Substitutions in a nanobody against an Emiliania huxleyi CSD protein

A phenylalanine, lying with two others on neighbouring strands, marks the binding site on this CSD domain-containing protein from Emiliania huxleyi. Charged loops border these rings, and the sequence shown may be just one domain of the protein.

Target: MDPSLAPTEGGASPPPVEVPPPAPTSEETRYRGKVARWTADRGFGFIEPDDGGEDLFCHFSNILDGNALEAGSQVYDERRGKERAEQVTGGCQVETSRE

Starting nanobody: QVQLVESGGGVVQTGDSLMLSCTVSGHSFYNALLGWFRQTPRKQREFVAAIIWLVGFEIYGNSVKGRFTVSRDNAKNMVYLRMNSLKPEDTAVYFCAVTDASKYDYERESGFDYWGQGTQVTVSS

This is the structural model for those sequences.
């Protein structure tokens, strides 16, 4: 499946021939950040990106490996969100009665 | 520099609806959290609702969940509070407030940096 794309940084255009697409790399190529804040009873928080950009909103439904983050923890996000984190790893699991 | 001006308050009857507006000027907040609080003379300010400006994520206090809706209009720099099924206990001065959305305590008065002067809502029985 080809994502045609806008100006993303990893933009390898499909060549006119066969060549395989660039493979995803290790975790080092994902967007890394530190959890600035997590509001457990509301299920959201903010991630401070390592590159110094604006804090990114993260909802618990966008965490791949848990349902919460821990403030101060190292987390990773896929290259998807402009205004929010979208596929976050480095999460944890906590008991919750609701959101 | 930052100014918030509430409007839309008034006297209504039990069961009525009312919409409050808050105009935000002086600064555009990329990570702004806009909140609504209310206060009666004998109580501390109570968190009502908030919205994270950039993503539109809505947060509600338990006493108003299901009856009130917060929303915003990016083009007009405005935040709204639509209040349905009003009860006499909703009578209060309603305040709009703004802070950085990454702040520590979103539901407490101390977590907001700038405040409007308030608009009175009175619900008659």
């Amino acid at each position: 499946m080809d994502p045609s794309l806008a100006p993303t940084e990893g933009g390898a255009s499909p060549p006119p021939v066969e060549v395989p697409p660039p493979a995803p790399t290790s975790e080092e190529t994902r967007y890394r950040g530190k959890v600035a804040r997590w509001t457990a009873d509301r299920g959201f928080g903010f991630i401070e990106p390592d590159d110094g950009g604006e804090d990114l909103f993260c909802h618990f439904s966008n965490i791949l490996d848990g349902n919460a983050l821990e403030a101060g923890s190292q987390v990773y996000d896929e290259r998807r969100g402009k205004e929010r984190a979208e596929q976050v790893t480095g999460g944890c699991q906590v008991e919750t009665s609701r959101e | 520099q930052v100014q918030l001006v509430e409007s839309g308050g008034g006297v209504v009857q039990t069961g009525d609806s009312l919409m409050l507006s808050c105009t935000v000027s002086g600064h555009s907040f990329y990570n702004a959290l806009l909140g609504w609080f209310r206060q009666t003379p004998r109580k501390q300010r109570e968190f009502v609702a908030a919205i994270i400006w950039l993503v539109g994520f809505e947060i509600y206090g338990n006493s108003v969940k299901g009856r009130f809706t917060v929303s915003r209009d990016n083009a007009k720099n405005m935040v709204y509070l639509r209040m349905n099924s009003l009860k006499p206990e909703d009578t209060a001065v309603y305040f709009c407030a703004v802070t950085d959305a990454s702040k520590y305590d979103y539901e407490r008065e101390s977590g907001f940096d700038y405040w409007g002067q308030g608009t009175q809502v009175t619900v008659s029985s």

All structures and verdicts on binding here are computed, and none has been tested in the laboratory. Numbering is sequential along each chain rather than by an antibody scheme. Each step modifies the reference, the best design so far.

Step 1. Q: Binder Ile52 in CDR2 packs against target Phe44 and Phe57, and Ala101 in CDR3 against target Phe46. What follows from Ile52 to Glu together with Ala101 to Ile? A: The pair is predicted to be severely damaging, and the reference stays. No reliable bound structure emerges. Charge beside the rings or extra bulk at 101 could be responsible, but this step cannot separate them.

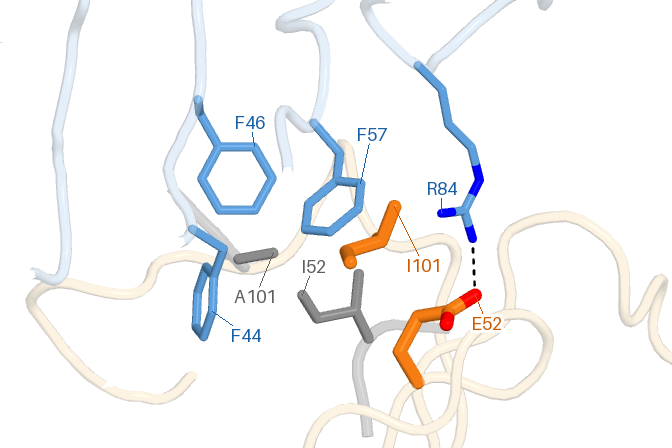
Ile52 to Glu and Ala101 to Ile near target Phe44, Phe46, Phe57 and Arg84, with old side chains gray, new ones orange and target residues blue. Throughout, dashed lines are the polar contacts of just the one model drawn; only those that persist from model to model count as bonds in the text.

Step 2. Q: What does Ala101 to Ser do, given that the binder's alanine rests on target Phe46? A: It is predicted to be tolerated, with no gain, and is not kept. Serine makes no consistent target contact, suggesting that the alanine's packing contributes little.

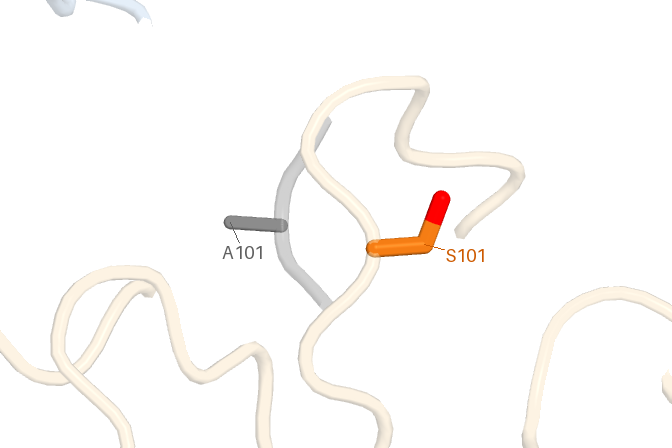
Ala101 to Ser, with the old binder laid onto the new pose and no target residue close enough to draw.

Step 3. Q: How does Ile52 to Glu fare alone, replacing the binder side chain that touches target Phe44 and Phe57? A: It is expected to reduce affinity sharply and is discarded. Again the complex cannot be modelled with confidence, probably because a carboxylate gives up water against these rings and finds no partner. This substitution suffices to explain step 1, leaving the effect of Ile101 unknown.

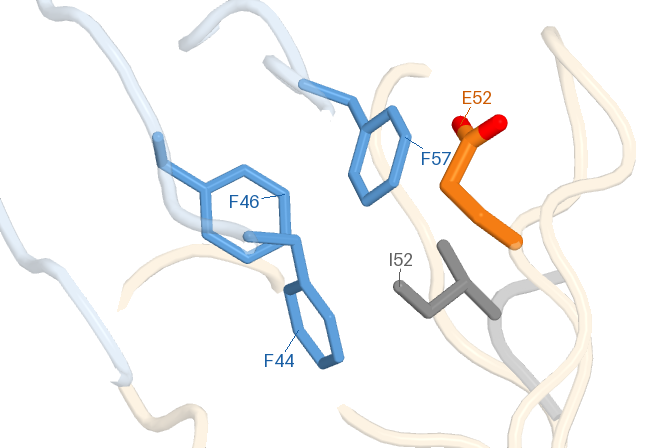
Ile52 to Glu beside target Phe44, Phe46 and Phe57.

Step 4. Q: Binder Tyr30 in CDR1 lies against target Glu54. What comes of Tyr30 to Gln? A: The substitution is expected to enhance affinity and enters the reference. Glutamine still touches Glu54. A smaller polar side chain may suit this charged loop, although the contacts show no clear cause.

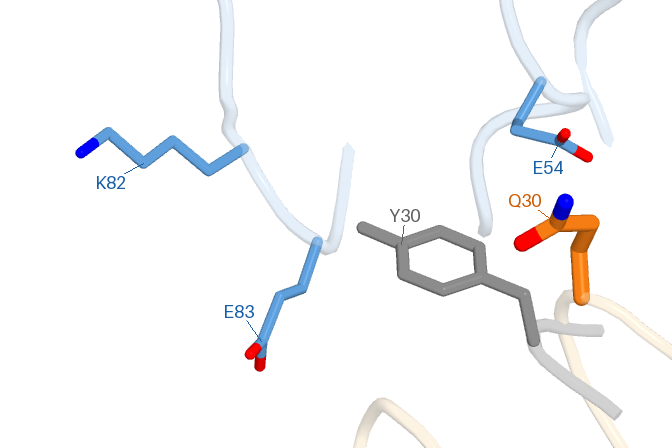
Tyr30 to Gln near target Glu54, Lys82 and Glu83.

Step 5. Q: Binder Gln30 touches target Glu54, while Asp113 in CDR3 has no lasting target contact. What about Gln30 to His with Asp113 to Leu? A: Together they are predicted to be advantageous, and both are carried forward. His30 stays against Glu54 and Leu113 remains off the interface. Binder Asn31 now packs on target Phe46 and hydrogen-bonds to the backbone of target Asp55. CDR1 may be better seated, but neither substitution can be credited alone.

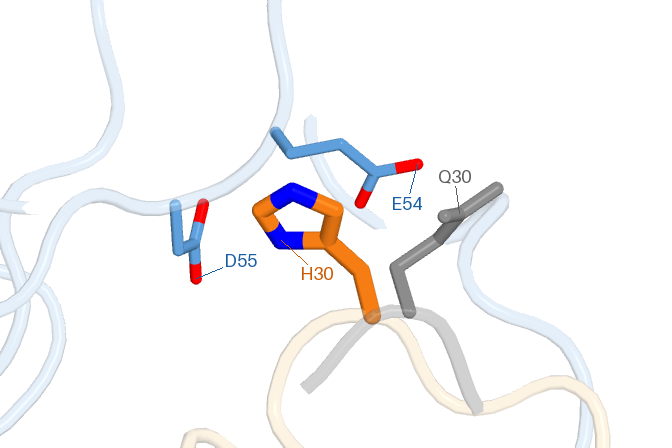
Gln30 to His near target Glu54 and Asp55, with the old binder laid onto the new pose.

Step 6. Q: Binder Ile59 in CDR2 meets target Arg42 and Phe44. How does Ile59 to Val compare? A: Predicted affinity is essentially unchanged, so isoleucine remains. The shorter valine keeps Arg42 but no longer reaches Phe44, a contact that appears dispensable at this position.

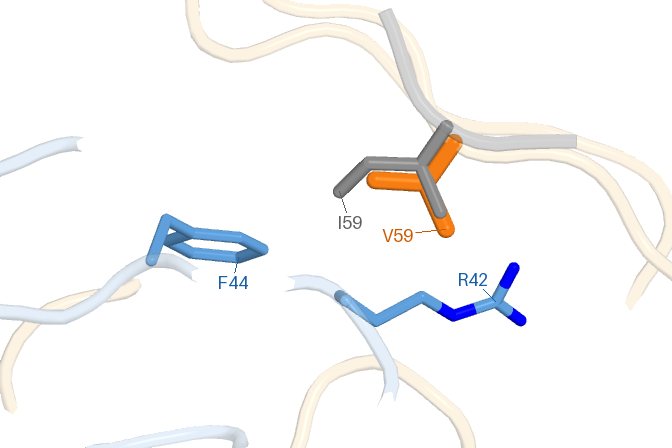
Ile59 to Val beside target Arg42 and Phe44.

Step 7. Q: Binder Phe112 in CDR3 makes no regular contact with the target. What is the effect of Phe112 to Tyr? A: This is predicted to be advantageous and becomes the reference. Tyr112 also stays clear of the target. However, binder Tyr106 gains a hydrogen bond to target Asp41 and leaves target Phe44, while binder Glu107 loses its salt bridge with target Arg42. The added hydroxyl may act indirectly, by adjusting how CDR3 sits.

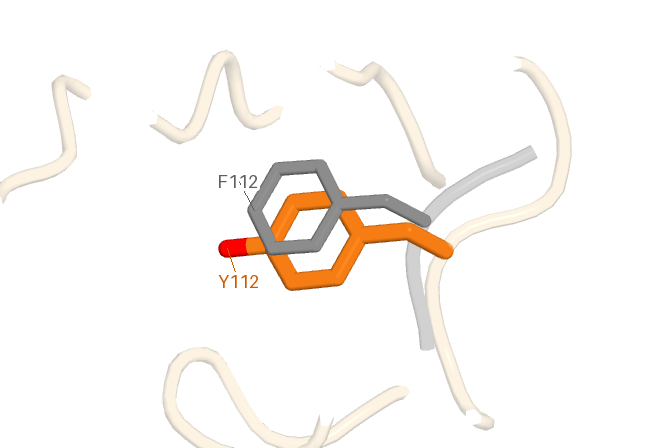
Phe112 to Tyr, with no target residue close enough to draw.

Step 8. Q: What happens with Ala101 to Met, at the binder position facing target Phe46? A: A large predicted loss of affinity rules it out. Methionine reaches target Phe44 as well as Phe46, and its backbone bonds to target Arg37. Meanwhile, binder Ile52 loses Phe44, Lys103 loses its backbone bond to Arg37, and Tyr106 loses its bond to target Asp41. Since serine is tolerated here, the likely problem is bulk that displaces neighbours.

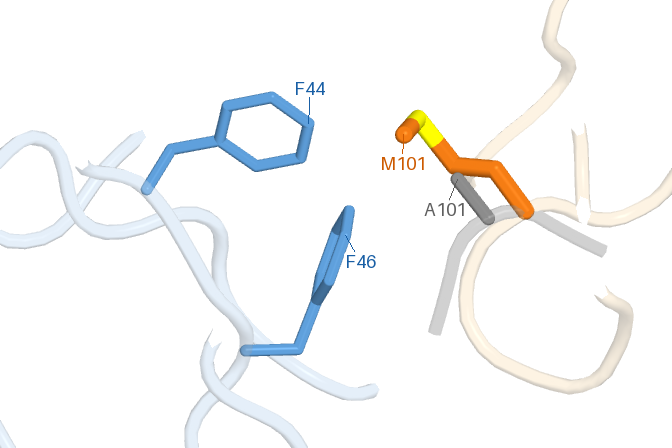
Ala101 to Met beside target Phe44 and Phe46.

Step 9. Q: Binder His30 packs against target Glu54. How does His30 to Arg turn out? A: It is expected to reduce affinity, and histidine stays. Arginine touches Glu54 without forming a salt bridge. Further away, binder Tyr106 shifts onto target Phe44, losing Thr39 and its hydrogen bonds to Asp41 and Arg42. The long side chain may disturb the overall fit.

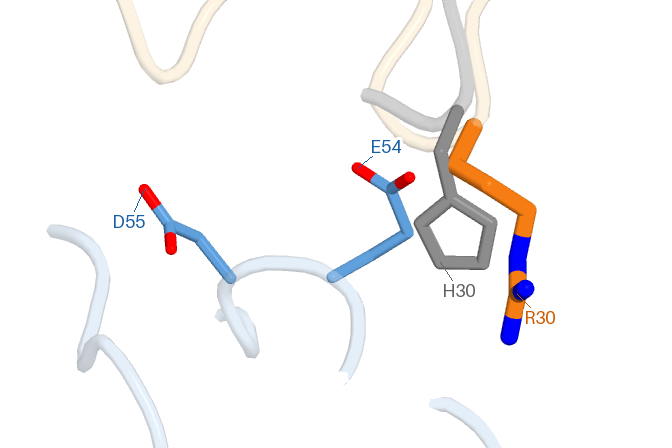
His30 to Arg near target Glu54 and Asp55.

Step 10. Q: Binder Tyr106 in CDR3 packs on target Thr39 and Arg42 and hydrogen-bonds to Asp41 and Arg42. What does Tyr106 to Asn bring? A: The change is predicted to be tolerated but no better, leaving the reference as it is. Asparagine hydrogen-bonds to Thr39 and touches target Phe44, and the salt bridge from binder Glu107 to Arg42 returns. These interactions apparently compensate for the lost ring.

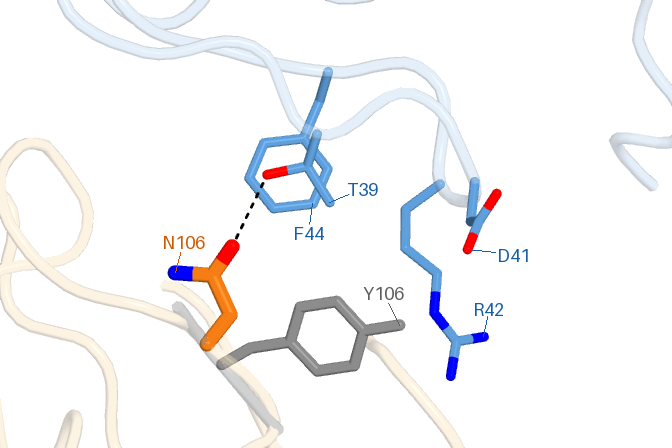
Tyr106 to Asn among target Thr39, Asp41, Arg42 and Phe44.

Step 11. Q: The binder's Phe57 in CDR2 sits against the target's Phe44, Phe57 and His59. What results from Phe57 to Leu? A: Leucine is predicted to be damaging and is not adopted. It keeps the target phenylalanines but misses His59, and a new salt bridge from binder Asp105 to target Arg37 does not rescue the design. A broad, flat ring probably covers this surface better than a branched chain.

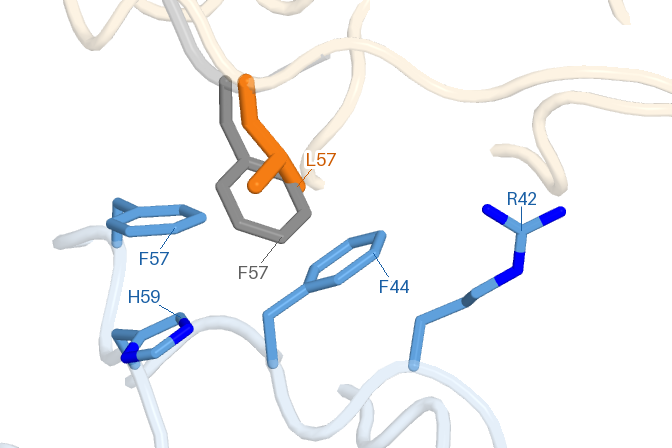
Binder Phe57 to Leu near target Arg42, Phe44, Phe57 and His59.

Step 12. Q: And binder Phe57 to Ala, against the same target Phe44, Phe57 and His59? A: Affinity is expected to fall steeply, so phenylalanine stays. Alanine has no stable target contact. Binder Ile59 and Tyr60 also lose target Arg42, and Tyr106 loses target Thr39. The progression from phenylalanine through leucine to alanine suggests that this side chain anchors its surroundings.

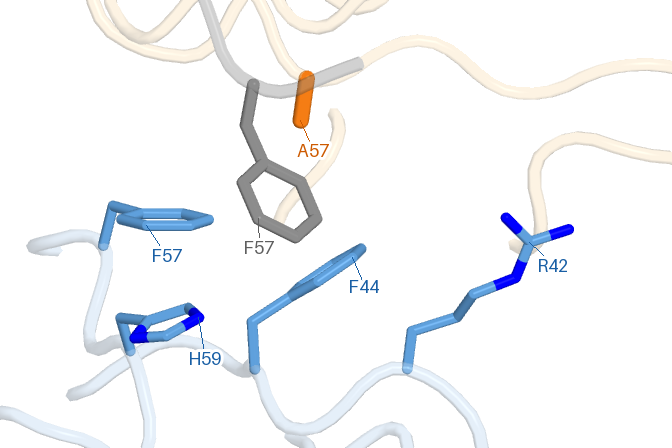
Binder Phe57 to Ala near target Arg42, Phe44, Phe57 and His59.

Step 13. Q: Binder Asp105 in CDR3 only grazes target Arg37. What does Asp105 to Ile do? A: It is predicted to be highly damaging and is dropped. Isoleucine brushes Arg37 just as lightly, so the contacts do not explain the loss. Aspartate may support the loop's shape or offer a favorable charge near the arginine.

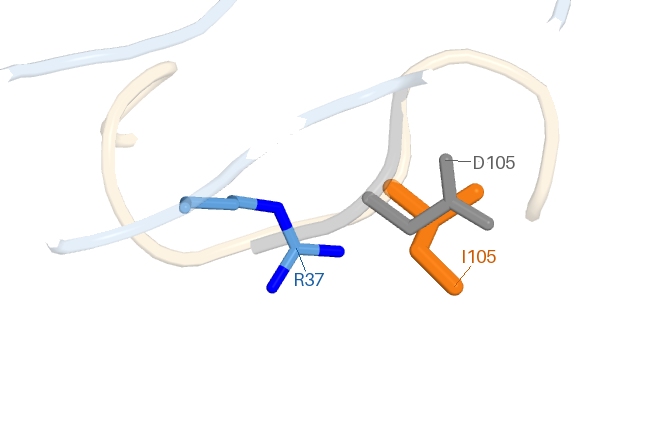
Asp105 to Ile near target Arg37.

Step 14. Q: Binder Ser102 in CDR3 touches target Phe46 and Asp55, and Tyr106 engages target Thr39, Asp41 and Arg42. How do Ser102 to Asn and Tyr106 to Phe fare together? A: They are expected to reduce affinity greatly, and neither is kept. Asn102 stays on Phe46 and hydrogen-bonds to Asp55, while binder Asn31 loses its bond to that residue's backbone. Phe106 packs on target Thr39 and Phe44 but lacks the hydroxyl for hydrogen bonding. Crowding at 102, lost polarity at 106, or both could be the cause.

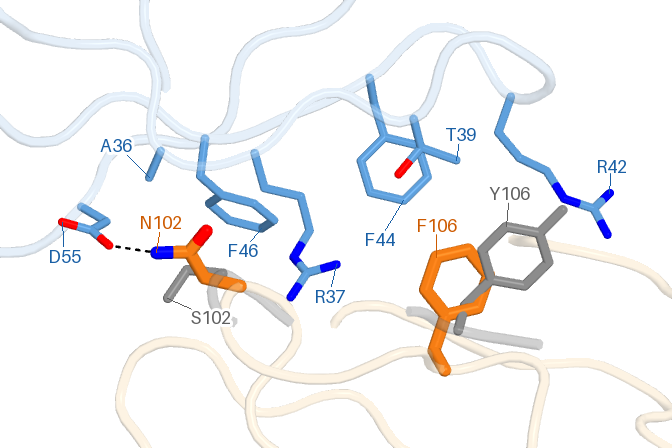
Ser102 to Asn and Tyr106 to Phe near target Arg37, Thr39, Arg42, Phe44, Phe46 and Asp55.

Step 15. Q: With binder His30 on target Glu54 and Ser102 on target Phe46 and Asp55, what follows from His30 to Arg plus Ser102 to Asp? A: The combination is predicted to be damaging, and the reference holds. Arg30 now forms a salt bridge with Glu54 and bonds to the backbones of target Asp55 and Lys82. Asp102 keeps serine's contacts but puts negative charge beside Asp55. Repulsion may offset the new bonds, though Arg30 alone is already unfavorable, so the aspartate's share is uncertain.

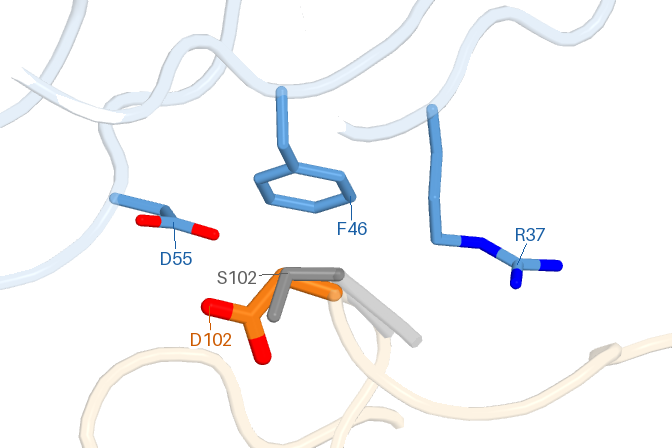
Ser102 to Asp near target Arg37, Phe46 and Asp55.

Step 16. Q: Binder Lys103 in CDR3 hydrogen-bonds through its backbone to target Arg37. What is the result of Lys103 to Tyr? A: Tyrosine is expected to reduce affinity and is set aside. The backbone bond survives, and binder Val55 gains one to target Arg84, so the contacts leave the decline unexplained. A flexible, charged side chain may suit this loop position better.

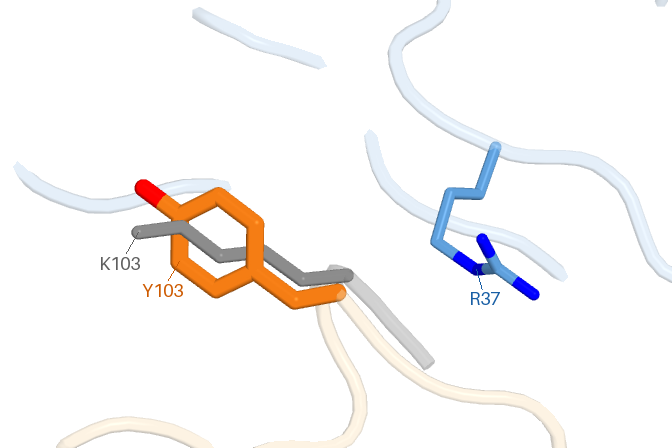
Lys103 to Tyr beside target Arg37.

The best design is the reference from step 7, which differs from the start by Tyr30 to His, Phe112 to Tyr and Asp113 to Leu. Its interface is modelled with confidence, and its predicted binding is far better than the starting nanobody's.

Final nanobody: QVQLVESGGGVVQTGDSLMLSCTVSGHSFHNALLGWFRQTPRKQREFVAAIIWLVGFEIYGNSVKGRFTVSRDNAKNMVYLRMNSLKPEDTAVYFCAVTDASKYDYERESGYLYWGQGTQVTVSS

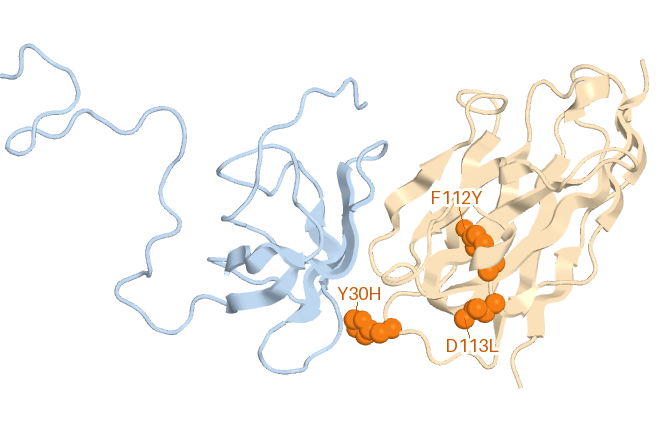
The final complex, with the target pale blue, the binder pale orange and side chains that differ from the start as orange spheres.

The predictions favor a binder that covers the target's Phe44, Phe46 and Phe57 with hydrophobic CDR2 side chains: isoleucine at binder position 52 and an aromatic ring at 57 that also reaches target His59. They favor a small residue at 101, while 59 accepts isoleucine or valine.

Around this core, the models favor polar residues: histidine or glutamine at 30 beside target Glu54, and tyrosine or asparagine at 106 near target Thr39. Asp105 and Lys103 are best retained near target Arg37, as is Ser102, although it is only varied in pairs. Away from the interface, Tyr112 helps, and Leu113 is supported only in combination with His30.

The changes to avoid are negative charge at 52, a smaller side chain at 57, bulk at 101 and arginine at 30. An added salt bridge or hydrogen bond does not by itself imply better predicted affinity.